Designing an antibody Fv against a Dabb family protein

The target was a Dabb family protein from a Clostridiales bacterium, possibly a single domain of it.

Target sequence: MVRHIVAWDFREEYSDDEQKMYGDKIKRELENLKNLIEGIVSIEVLTKAMFSSDADILLDCIFEDEEAYKVYQSHPEHQRVATYVVRPRTCNRKCFDYYMD

Starting Fv: VH: EVQLVESGGGLIQPGGSLRLSCAASGLTLSDYAMSWVRQAPGKGLEWVSVIIANGGTYYADSVKGRFTISRDNSKNTLYLQMNSLRAEDTAVYYCARFKLDKDSWGQGTLVTVSS VL: DIQMTQSPSSLSASVGDRVTITCQASQDIIDNLNWYQQKPGKAPKLLIYDASILLTGVPSRFSGSGSGTDFTFTISSLQPEDIATYYCQQYYSLRLTFGQGTRLEIK

Predicted starting complex, target first:
Amino acid sequence: MVRHIVAWDFREEYSDDEQKMYGDKIKRELENLKNLIEGIVSIEVLTKAMFSSDADILLDCIFEDEEAYKVYQSHPEHQRVATYVVRPRTCNRKCFDYYMD
Amino acid sequence: EVQLVESGGGLIQPGGSLRLSCAASGLTLSDYAMSWVRQAPGKGLEWVSVIIANGGTYYADSVKGRFTISRDNSKNTLYLQMNSLRAEDTAVYYCARFKLDKDSWGQGTLVTVSS
Amino acid sequence: DIQMTQSPSSLSASVGDRVTITCQASQDIIDNLNWYQQKPGKAPKLLIYDASILLTGVPSRFSGSGSGTDFTFTISSLQPEDIATYYCQQYYSLRLTFGQGTRLEIK
């Protein structure tokens, strides 16, 4: 299995109310990819960062294998969410990919 | 201030080719999904093509294989190469930035395909 | 492609009237829907995104609601400057389809 973790901040121009609303949409759309893309073992988005967090949003995703992750990267549903949901609302993206065995 | 300025429209015969340009200022094109949207005289809006931040391109079925969207990041300019033009391609062509809370459109450029 | 069907295709209303326009998606798009206003000879302007969120500076008489497949755009009290054609657009697909438009006129 492969683990894919991504951290982002909300763009600086957004208010607390906007950040809450955008976080809810990002969580809903990213987590729904499990229903749209084969090979996702689990997917969770955390938006309630504690004061000690350096980032605002975390994606934690596990894929069946490296091939499933490559399919996800190019999948039209993933590209849609990244393009129309995540990227317009976020910045400072950092990605952490690991083998799990 | 964000500005998008289209150019390159004109009168062309069927089967001809034309290249539209969209010069951007106040934004970096490669940060956004950028679209071409057209509107035939007296008709509704029709999405034509998009280029997304990673360079992926997508096309409406009516133009696929004939039109090519591209960008030149050094000139901050979006392009639409239109080949094998048909009368039904006659429209005002807009470039547009996808940013939900602040959408940006150019003024449009007219393409007329007529014998 | 996701087809967007607007209703009605045109309507006439008096100043002060409540105006309602509907948009139906051919599949569940959740709330991934924009409403645009286009005045003659002008580029479209975004009024509403995510089905219900007004852009800053858009008058409060405009509103949007709905999710899934059925969406509604409302002008609570029509003003003369609201004469335009209105379009819905989905972004649940990379292929960003529009409704056919609703032309709004003053009686």
């Amino acid at each position: 299995m492969v683990r894919h973790i991504v951290a982002w901040d909300f763009r600086e121009e957004y208010s607390d109310d906007e950040q809450k609303m955008y976080g809810d949409k990002i969580k809903r759309e990213l987590e729904n990819l499990k229903n749209l893309i084969e090979g996702i073992v689990s997917i969770e988005v955390l938006t309630k960062a504690m004061f000690s967090s350096d980032a605002d949003i975390l994606l934690d995703c596990i894929f069946e294998d490296e091939e499933a992750y490559k399919v996800y990267q190019s999948h039209p549903e993933h590209q849609r969410v990244a393009t129309y949901v995540v990227r317009p609302r976020t910045c400072n993206r950092k990605c952490f990919d690991y083998y799990m065995d | 201030e964000v500005q998008l300025v289209e150019s390159g429209g004109g009168l062309i015969q069927p089967g001809g080719s034309l290249r539209l340009s969209c010069a951007a200022s106040g934004l970096t094109l490669s940060d956004y999904a950028m679209s071409w949207v057209r509107q035939a005289p007296g008709k509704g809006l029709e999405w034509v093509s998009v280029i997304i931040a990673n360079g992926g391109t997508y096309y409406a079925d009516s133009v696929k294989g004939r039109f090519t969207i591209s960008r030149d990041n050094s000139k901050n300019t979006l392009y639409l190469q239109m080949n094998s033009l048909r009368a039904e391609d006659t429209a005002v062509y807009y470039c547009a930035r996808f940013k939900l809370d602040k959408d940006s459109w150019g003024q449009g450029t007219l393409v007329t395909v007529s014998s | 492609d996701i087809q967007m069907t607007q209703s009605p295709s045109s309507l006439s209303a008096s100043v002060g009237d409540r105006v309602t326009i509907t948009c139906q998606a051919s599949q569940d798009i959740i709330d991934n829907l924009n409403w645009y206003q286009q005045k003659p000879g002008k580029a479209p302007k975004l009024l509403i995104y995510d089905a219900s969120i007004l852009l800053t500076g858009v008058p409060s008489r405009f509103s949007g609601s709905g999710s899934g497949t059925d969406f509604t755009f409302t002008i609570s009290s029509l003003q003369p400057e609201d004469i335009a054609t209105y379009y819905c657009q989905q972004y649940y697909s990379l292929r960003l389809t529009f409704g056919q438009g609703t032309r709004l006129e003053i009686k």

The site was mostly helical. Target Gln79, Arg80, Thr83 and Tyr84 formed a packing surface, and Met21 and Tyr22 offered another. Much of the rest was basic, including Arg11, Lys25, Arg28, Arg87 and Arg89, with acidic Glu13 and Glu29 among them.

Binder residues are marked HC (heavy chain) or LC (light chain) and numbered sequentially along each chain, not by an antibody scheme. All structures and binding outcomes here were computed, not measured. Each round mutated the current lead, initially the starting Fv.

Round 1. HC Asp31 to Gln, together with LC Tyr92 to Trp, was predicted to diminish binding. In CDR-H1, Gln31 lost the backbone hydrogen bond to target Arg87, while Trp92 in CDR-L3 kept the tyrosine's packing and backbone hydrogen bond with target Arg80. The lost bond may have mattered, but neither mutation was tested alone.

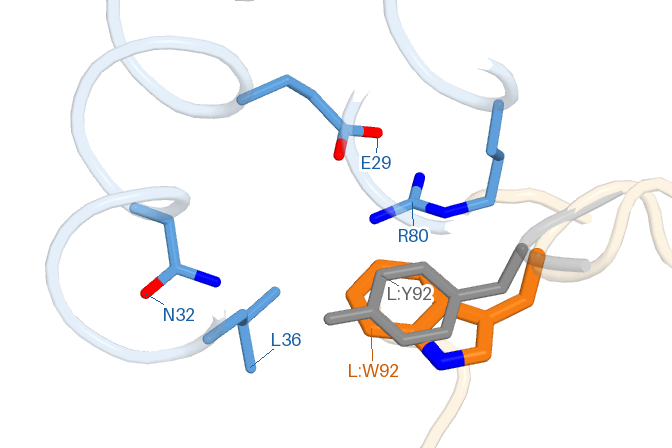
LC Tyr92 to Trp near target Glu29 and Arg80, with the old side chain gray, the new one orange and target residues blue. Dashes in these pictures mark polar contacts in a single prediction; the text counts only contacts that most of the models share.

Round 2. HC Leu100 to Asn and LC Tyr49 to Val left predicted binding essentially unchanged. In CDR-H3, Asn100 traded packing against target Arg89 for hydrogen bonds to that residue and the target Tyr84 backbone. In the framework, Val49 gave up the tyrosine's hydrogen bond and most of its contact with target Tyr22. Gains and losses may have cancelled, and neither mutation was kept.

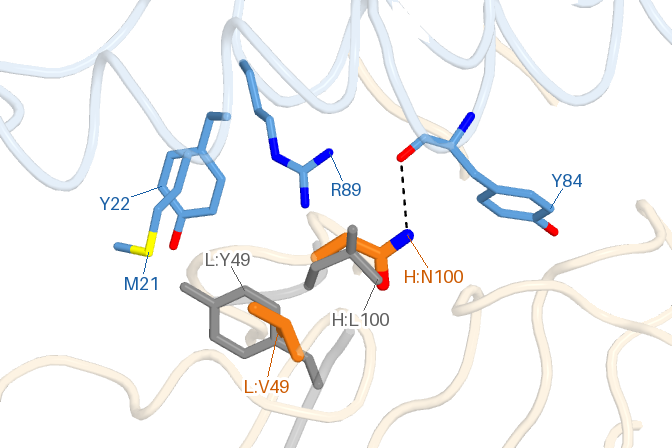
HC Leu100 to Asn and LC Tyr49 to Val, with target Met21, Tyr22, Tyr84 and Arg89.

Round 3. HC Ala33 to Leu ranked far lower than the current lead. This CDR-H1 alanine had only grazed target Thr83 and Tyr84, and with leucine the complex could not be modelled reliably. There was probably little room for a larger side chain.

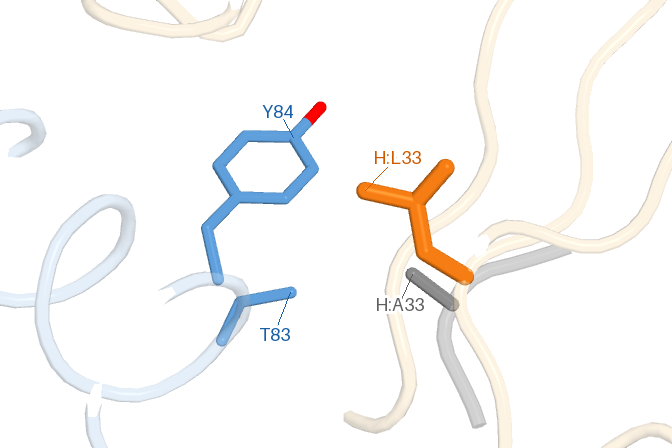
HC Ala33 to Leu beside target Thr83 and Tyr84.

Round 4. LC Leu94 to Val was expected to give a weaker binder. Both residues at this CDR-L3 position lay against target Gln79, Arg80 and Tyr84 and made a backbone hydrogen bond to Tyr84. The contacts did not explain the drop, although valine, one carbon smaller, may have filled the space less well.

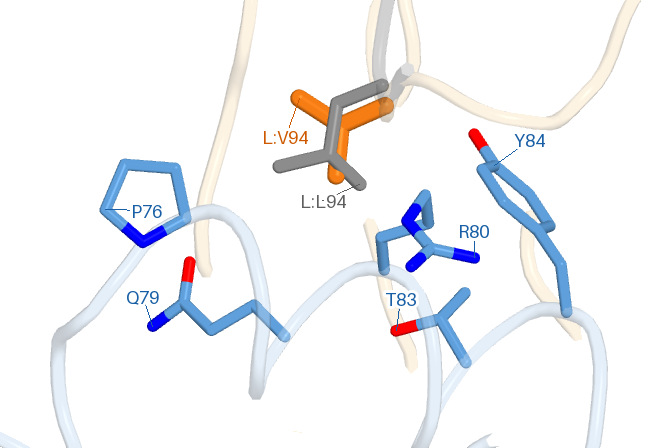
LC Leu94 to Val among target Gln79, Arg80, Thr83 and Tyr84.

Round 5. LC Tyr92 to Asn was predicted to boost binding and was carried into the current lead. The backbone hydrogen bond to target Arg80 survived, while the ring's packing against that residue disappeared. The ring thus seemed dispensable, and a compact amide may have better suited these polar surroundings, though no new contact accounted for the gain.

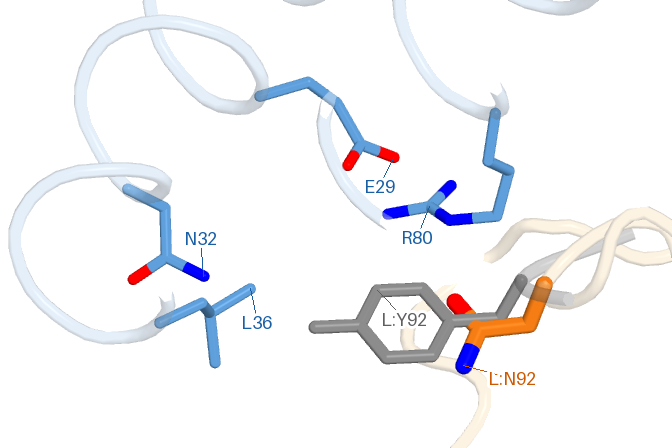
LC Tyr92 to Asn near target Glu29 and Arg80.

Round 6. With LC Leu94 to Lys, predicted binding was sharply reduced. Leucine had nestled against target Gln79, Arg80 and Tyr84, whereas the lysine variant yielded no trustworthy binding arrangement. Partly burying a positive charge beside an arginine was a plausible cause.

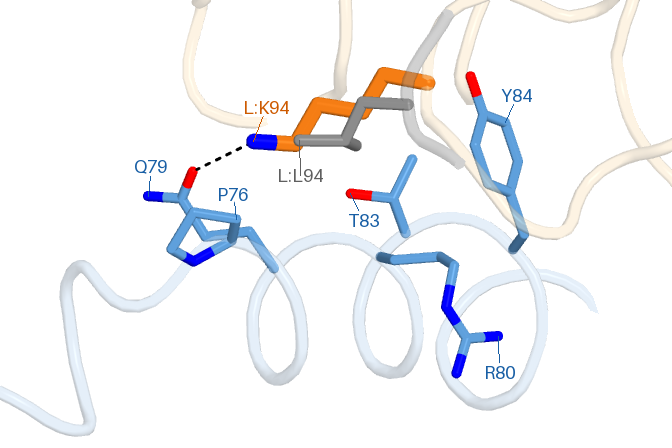
LC Leu94 to Lys among target Gln79, Arg80, Thr83 and Tyr84.

Round 7. LC Tyr91 to Asn with LC Leu94 to Ile ranked higher, and both CDR-L3 mutations joined the current lead. Asn91 touched target Tyr84, as the tyrosine had. Ile94 kept its contacts with target Arg80 and Tyr84 but shifted its packing from Gln79 to Thr83. Isoleucine has leucine's size with different branching and may have fitted better, but the credit could not be divided between the mutations.

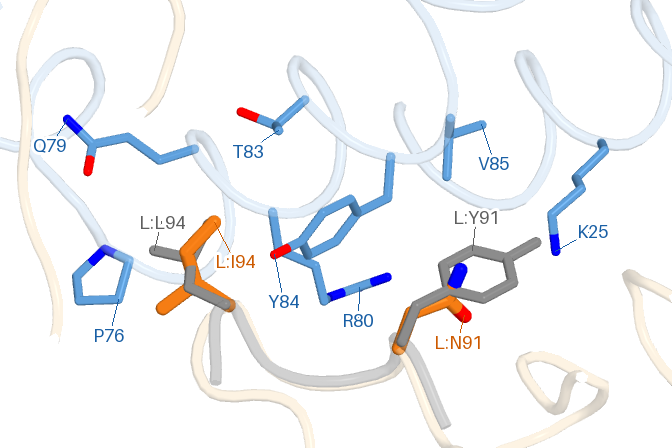
LC Tyr91 to Asn and LC Leu94 to Ile, with target Lys25, Gln79, Arg80, Thr83 and Tyr84.

Round 8. HC Ala33 to Ile plus LC Asn92 to Gln was predicted to be severely damaging. Ile33 pressed against target Thr83 and Tyr84, which alanine had scarcely reached, while HC Ile52 lost its packing against target Gln79. Gln92 retained the backbone hydrogen bond to target Arg80. Crowding at HC position 33 would agree with round 3, although the glutamine may also have contributed.

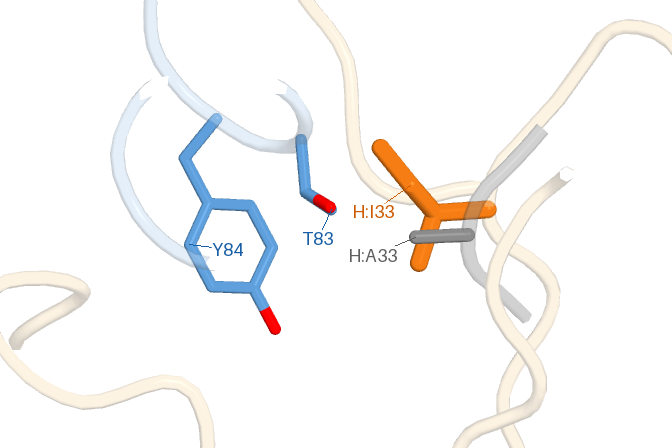
HC Ala33 to Ile beside target Thr83 and Tyr84.

Round 9. HC Gly56 to Ser was predicted to be tolerated, without a gain, and was not kept. Serine hydrogen-bonded to target Gln79, where the CDR-H2 glycine had made no consistent contact. Such a bond may add little when it merely replaces bonds to water.

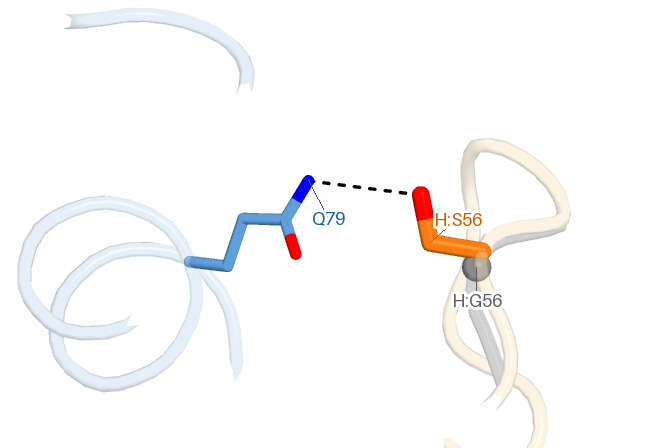
HC Gly56 to Ser near target Gln79.

Round 10. HC Val50 to Ser ranked about level with the current lead, which stayed in place. The CDR-H2 valine had only brushed target Tyr84, and serine made no lasting contact. Elsewhere, LC Ile94 lost its backbone hydrogen bond to target Tyr84, while HC Lys99 gained packing against target Arg11 and Pro88, perhaps in compensation.

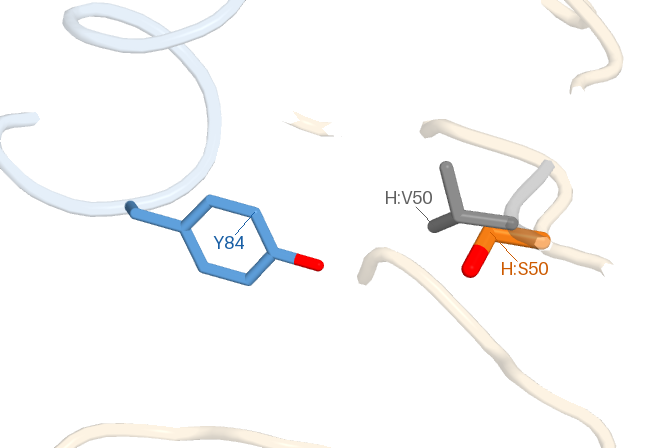
HC Val50 to Ser near target Tyr84.

Round 11. LC Ile53 to Phe with LC Asn92 to Thr was expected to give a much weaker binder. In CDR-L2, Phe53 rested on target Met21 just as isoleucine had, and Thr92 preserved the backbone hydrogen bond to target Arg80. These contacts left the loss unexplained. Either the bulkier ring or threonine's branching near the backbone might have strained the fit.

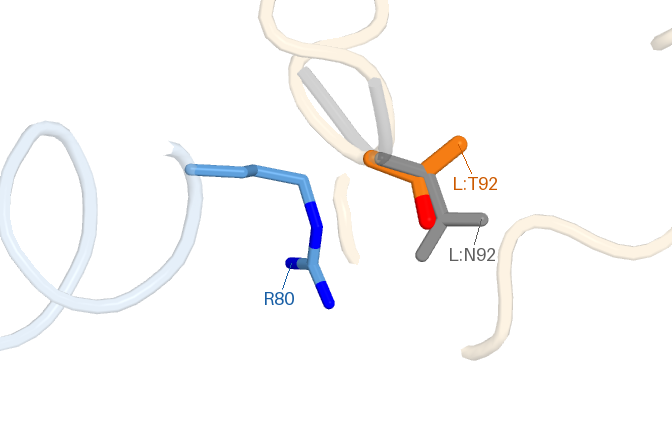
LC Asn92 to Thr beside target Arg80.

Round 12. HC Lys99 to Asp improved predicted binding and entered the current lead. The CDR-H3 lysine had formed a salt bridge with target Glu13, whereas aspartate paired with target Arg11 and packed against Pro88. HC Lys102 took over the bridge to Glu13, despite lying near the like-charged Arg11, and HC Tyr58 gained contact with target Pro76. Reversing the charge apparently let the loop engage both the basic and the acidic target residue.

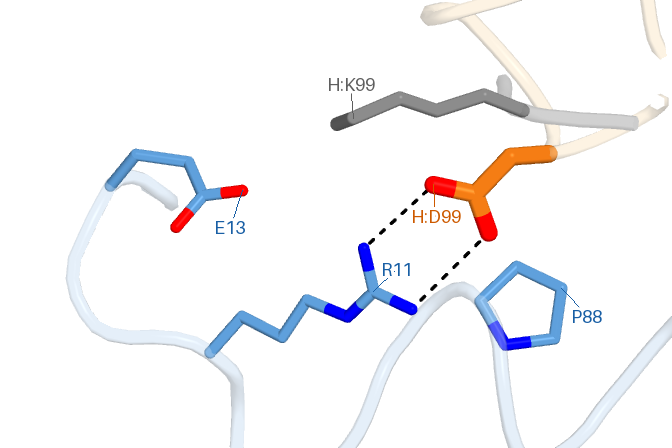
HC Lys99 to Asp with target Arg11, Glu13 and Pro88.

Round 13. LC Leu96 to Lys was predicted to diminish binding greatly. This CDR-L3 position still touched target Tyr84, but the heavy chain's contacts rearranged. Some formed with target Arg11 and Pro88, while the hydrogen bond to Arg87 and some packing at Pro76 and Gln79 were lost. A charge was probably costly in a spot suited to a hydrophobic side chain.

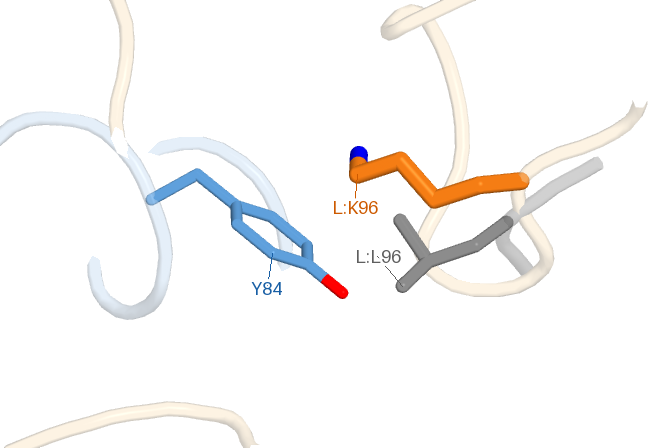
LC Leu96 to Lys beside target Tyr84.

Round 14. LC Tyr49 to Trp ranked far lower. Tyrosine had packed against and hydrogen-bonded to target Tyr22, but tryptophan leaned on Met21 instead. Among other shifts, HC Asp99 ceded its salt bridge with target Arg11 to HC Asp31. Since valine had been tolerated within the pair in round 2, excess bulk seemed a likelier cause than the missing hydrogen bond alone.

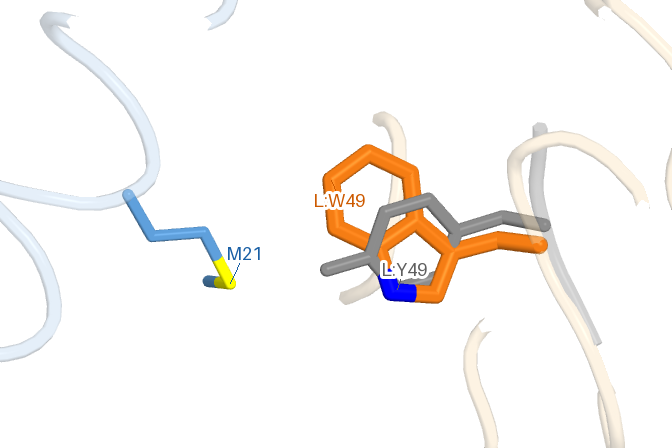
LC Tyr49 to Trp near target Met21, with the old binder superimposed on the new pose.

Round 15. For HC Leu100 to Trp, predicted binding was greatly reduced. Leucine had fitted against target Tyr22, Pro88 and Arg89. Tryptophan kept Tyr22 and Arg89 but exchanged Pro88 for Tyr14. With the smaller asparagine tolerated in round 2, the large ring was plausibly too much for this space.

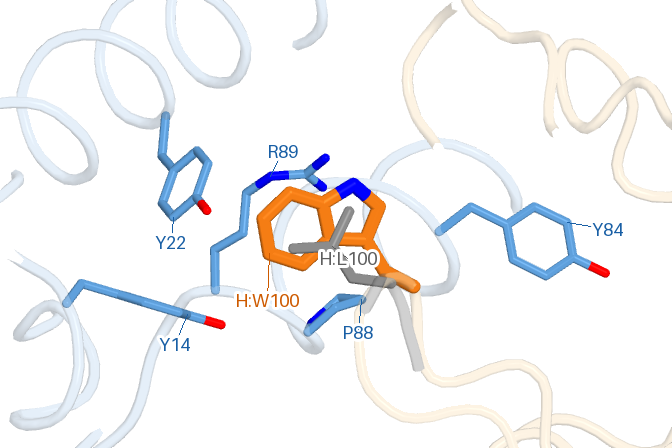
HC Leu100 to Trp among target Tyr14, Tyr22, Pro88 and Arg89.

Round 16. HC Asp31 to Asn left predicted binding about the same and was not adopted. Both residues made the backbone hydrogen bond to target Arg87, suggesting that the negative charge mattered little here.

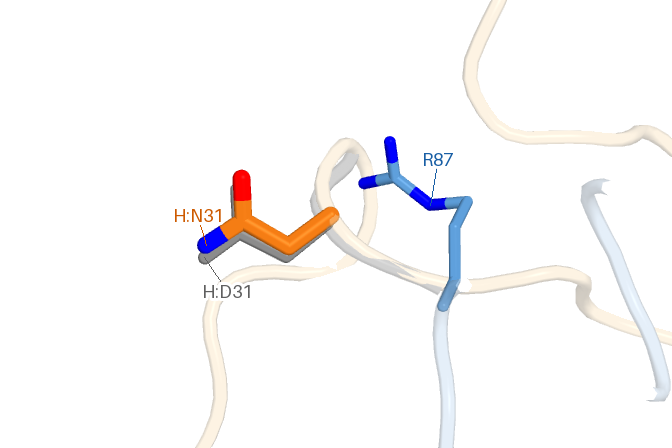
HC Asp31 to Asn beside target Arg87.

The best design came from round 12 and combined HC Lys99 to Asp with LC Tyr91 to Asn, LC Tyr92 to Asn and LC Leu94 to Ile. It was expected to be a much stronger binder than the starting Fv, and its interface was modelled with confidence.

Final Fv: VH: EVQLVESGGGLIQPGGSLRLSCAASGLTLSDYAMSWVRQAPGKGLEWVSVIIANGGTYYADSVKGRFTISRDNSKNTLYLQMNSLRAEDTAVYYCARFDLDKDSWGQGTLVTVSS VL: DIQMTQSPSSLSASVGDRVTITCQASQDIIDNLNWYQQKPGKAPKLLIYDASILLTGVPSRFSGSGSGTDFTFTISSLQPEDIATYYCQQNNSIRLTFGQGTRLEIK

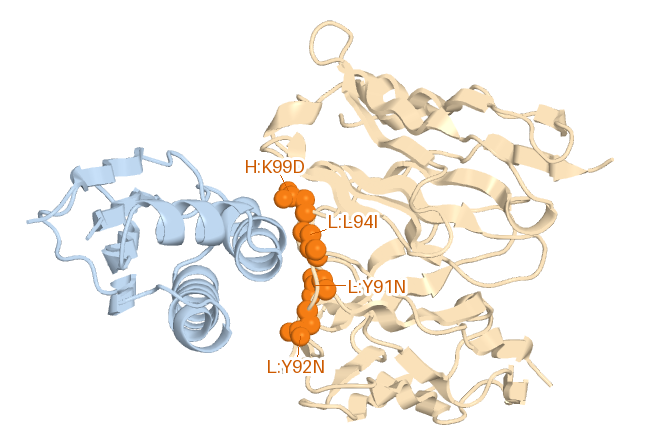
The whole final complex, with the target pale blue, the binder pale orange and side chains that differ from the start as orange spheres.

Around target Tyr84, the predictions favored medium-sized hydrophobic side chains, namely LC Leu96 and LC Ile94, the latter introduced together with LC Asn91. Beside target Arg80, they preferred asparagine to tyrosine at LC position 92. HC Leu100 and LC Tyr49 covered target Tyr22, LC Ile53 met target Met21, and HC Ile52 and HC Tyr58 packed around target Gln79.

They also favored matching charges locally, with HC Asp99 facing target Arg11 and HC Lys102 facing target Glu13. LC Asp31 and LC Asp50 paired with the basic patch of target Lys25, Arg28 and Arg89, though neither aspartate was varied. At HC position 31, either aspartate or asparagine served.

The changes to avoid, by these predictions, were lysine at LC position 94 or 96, shortening LC position 94 to valine, bulk at HC position 33, and tryptophan at LC position 49 or HC position 100. Suitable size, shape and charge appeared to count for more than simply adding contacts.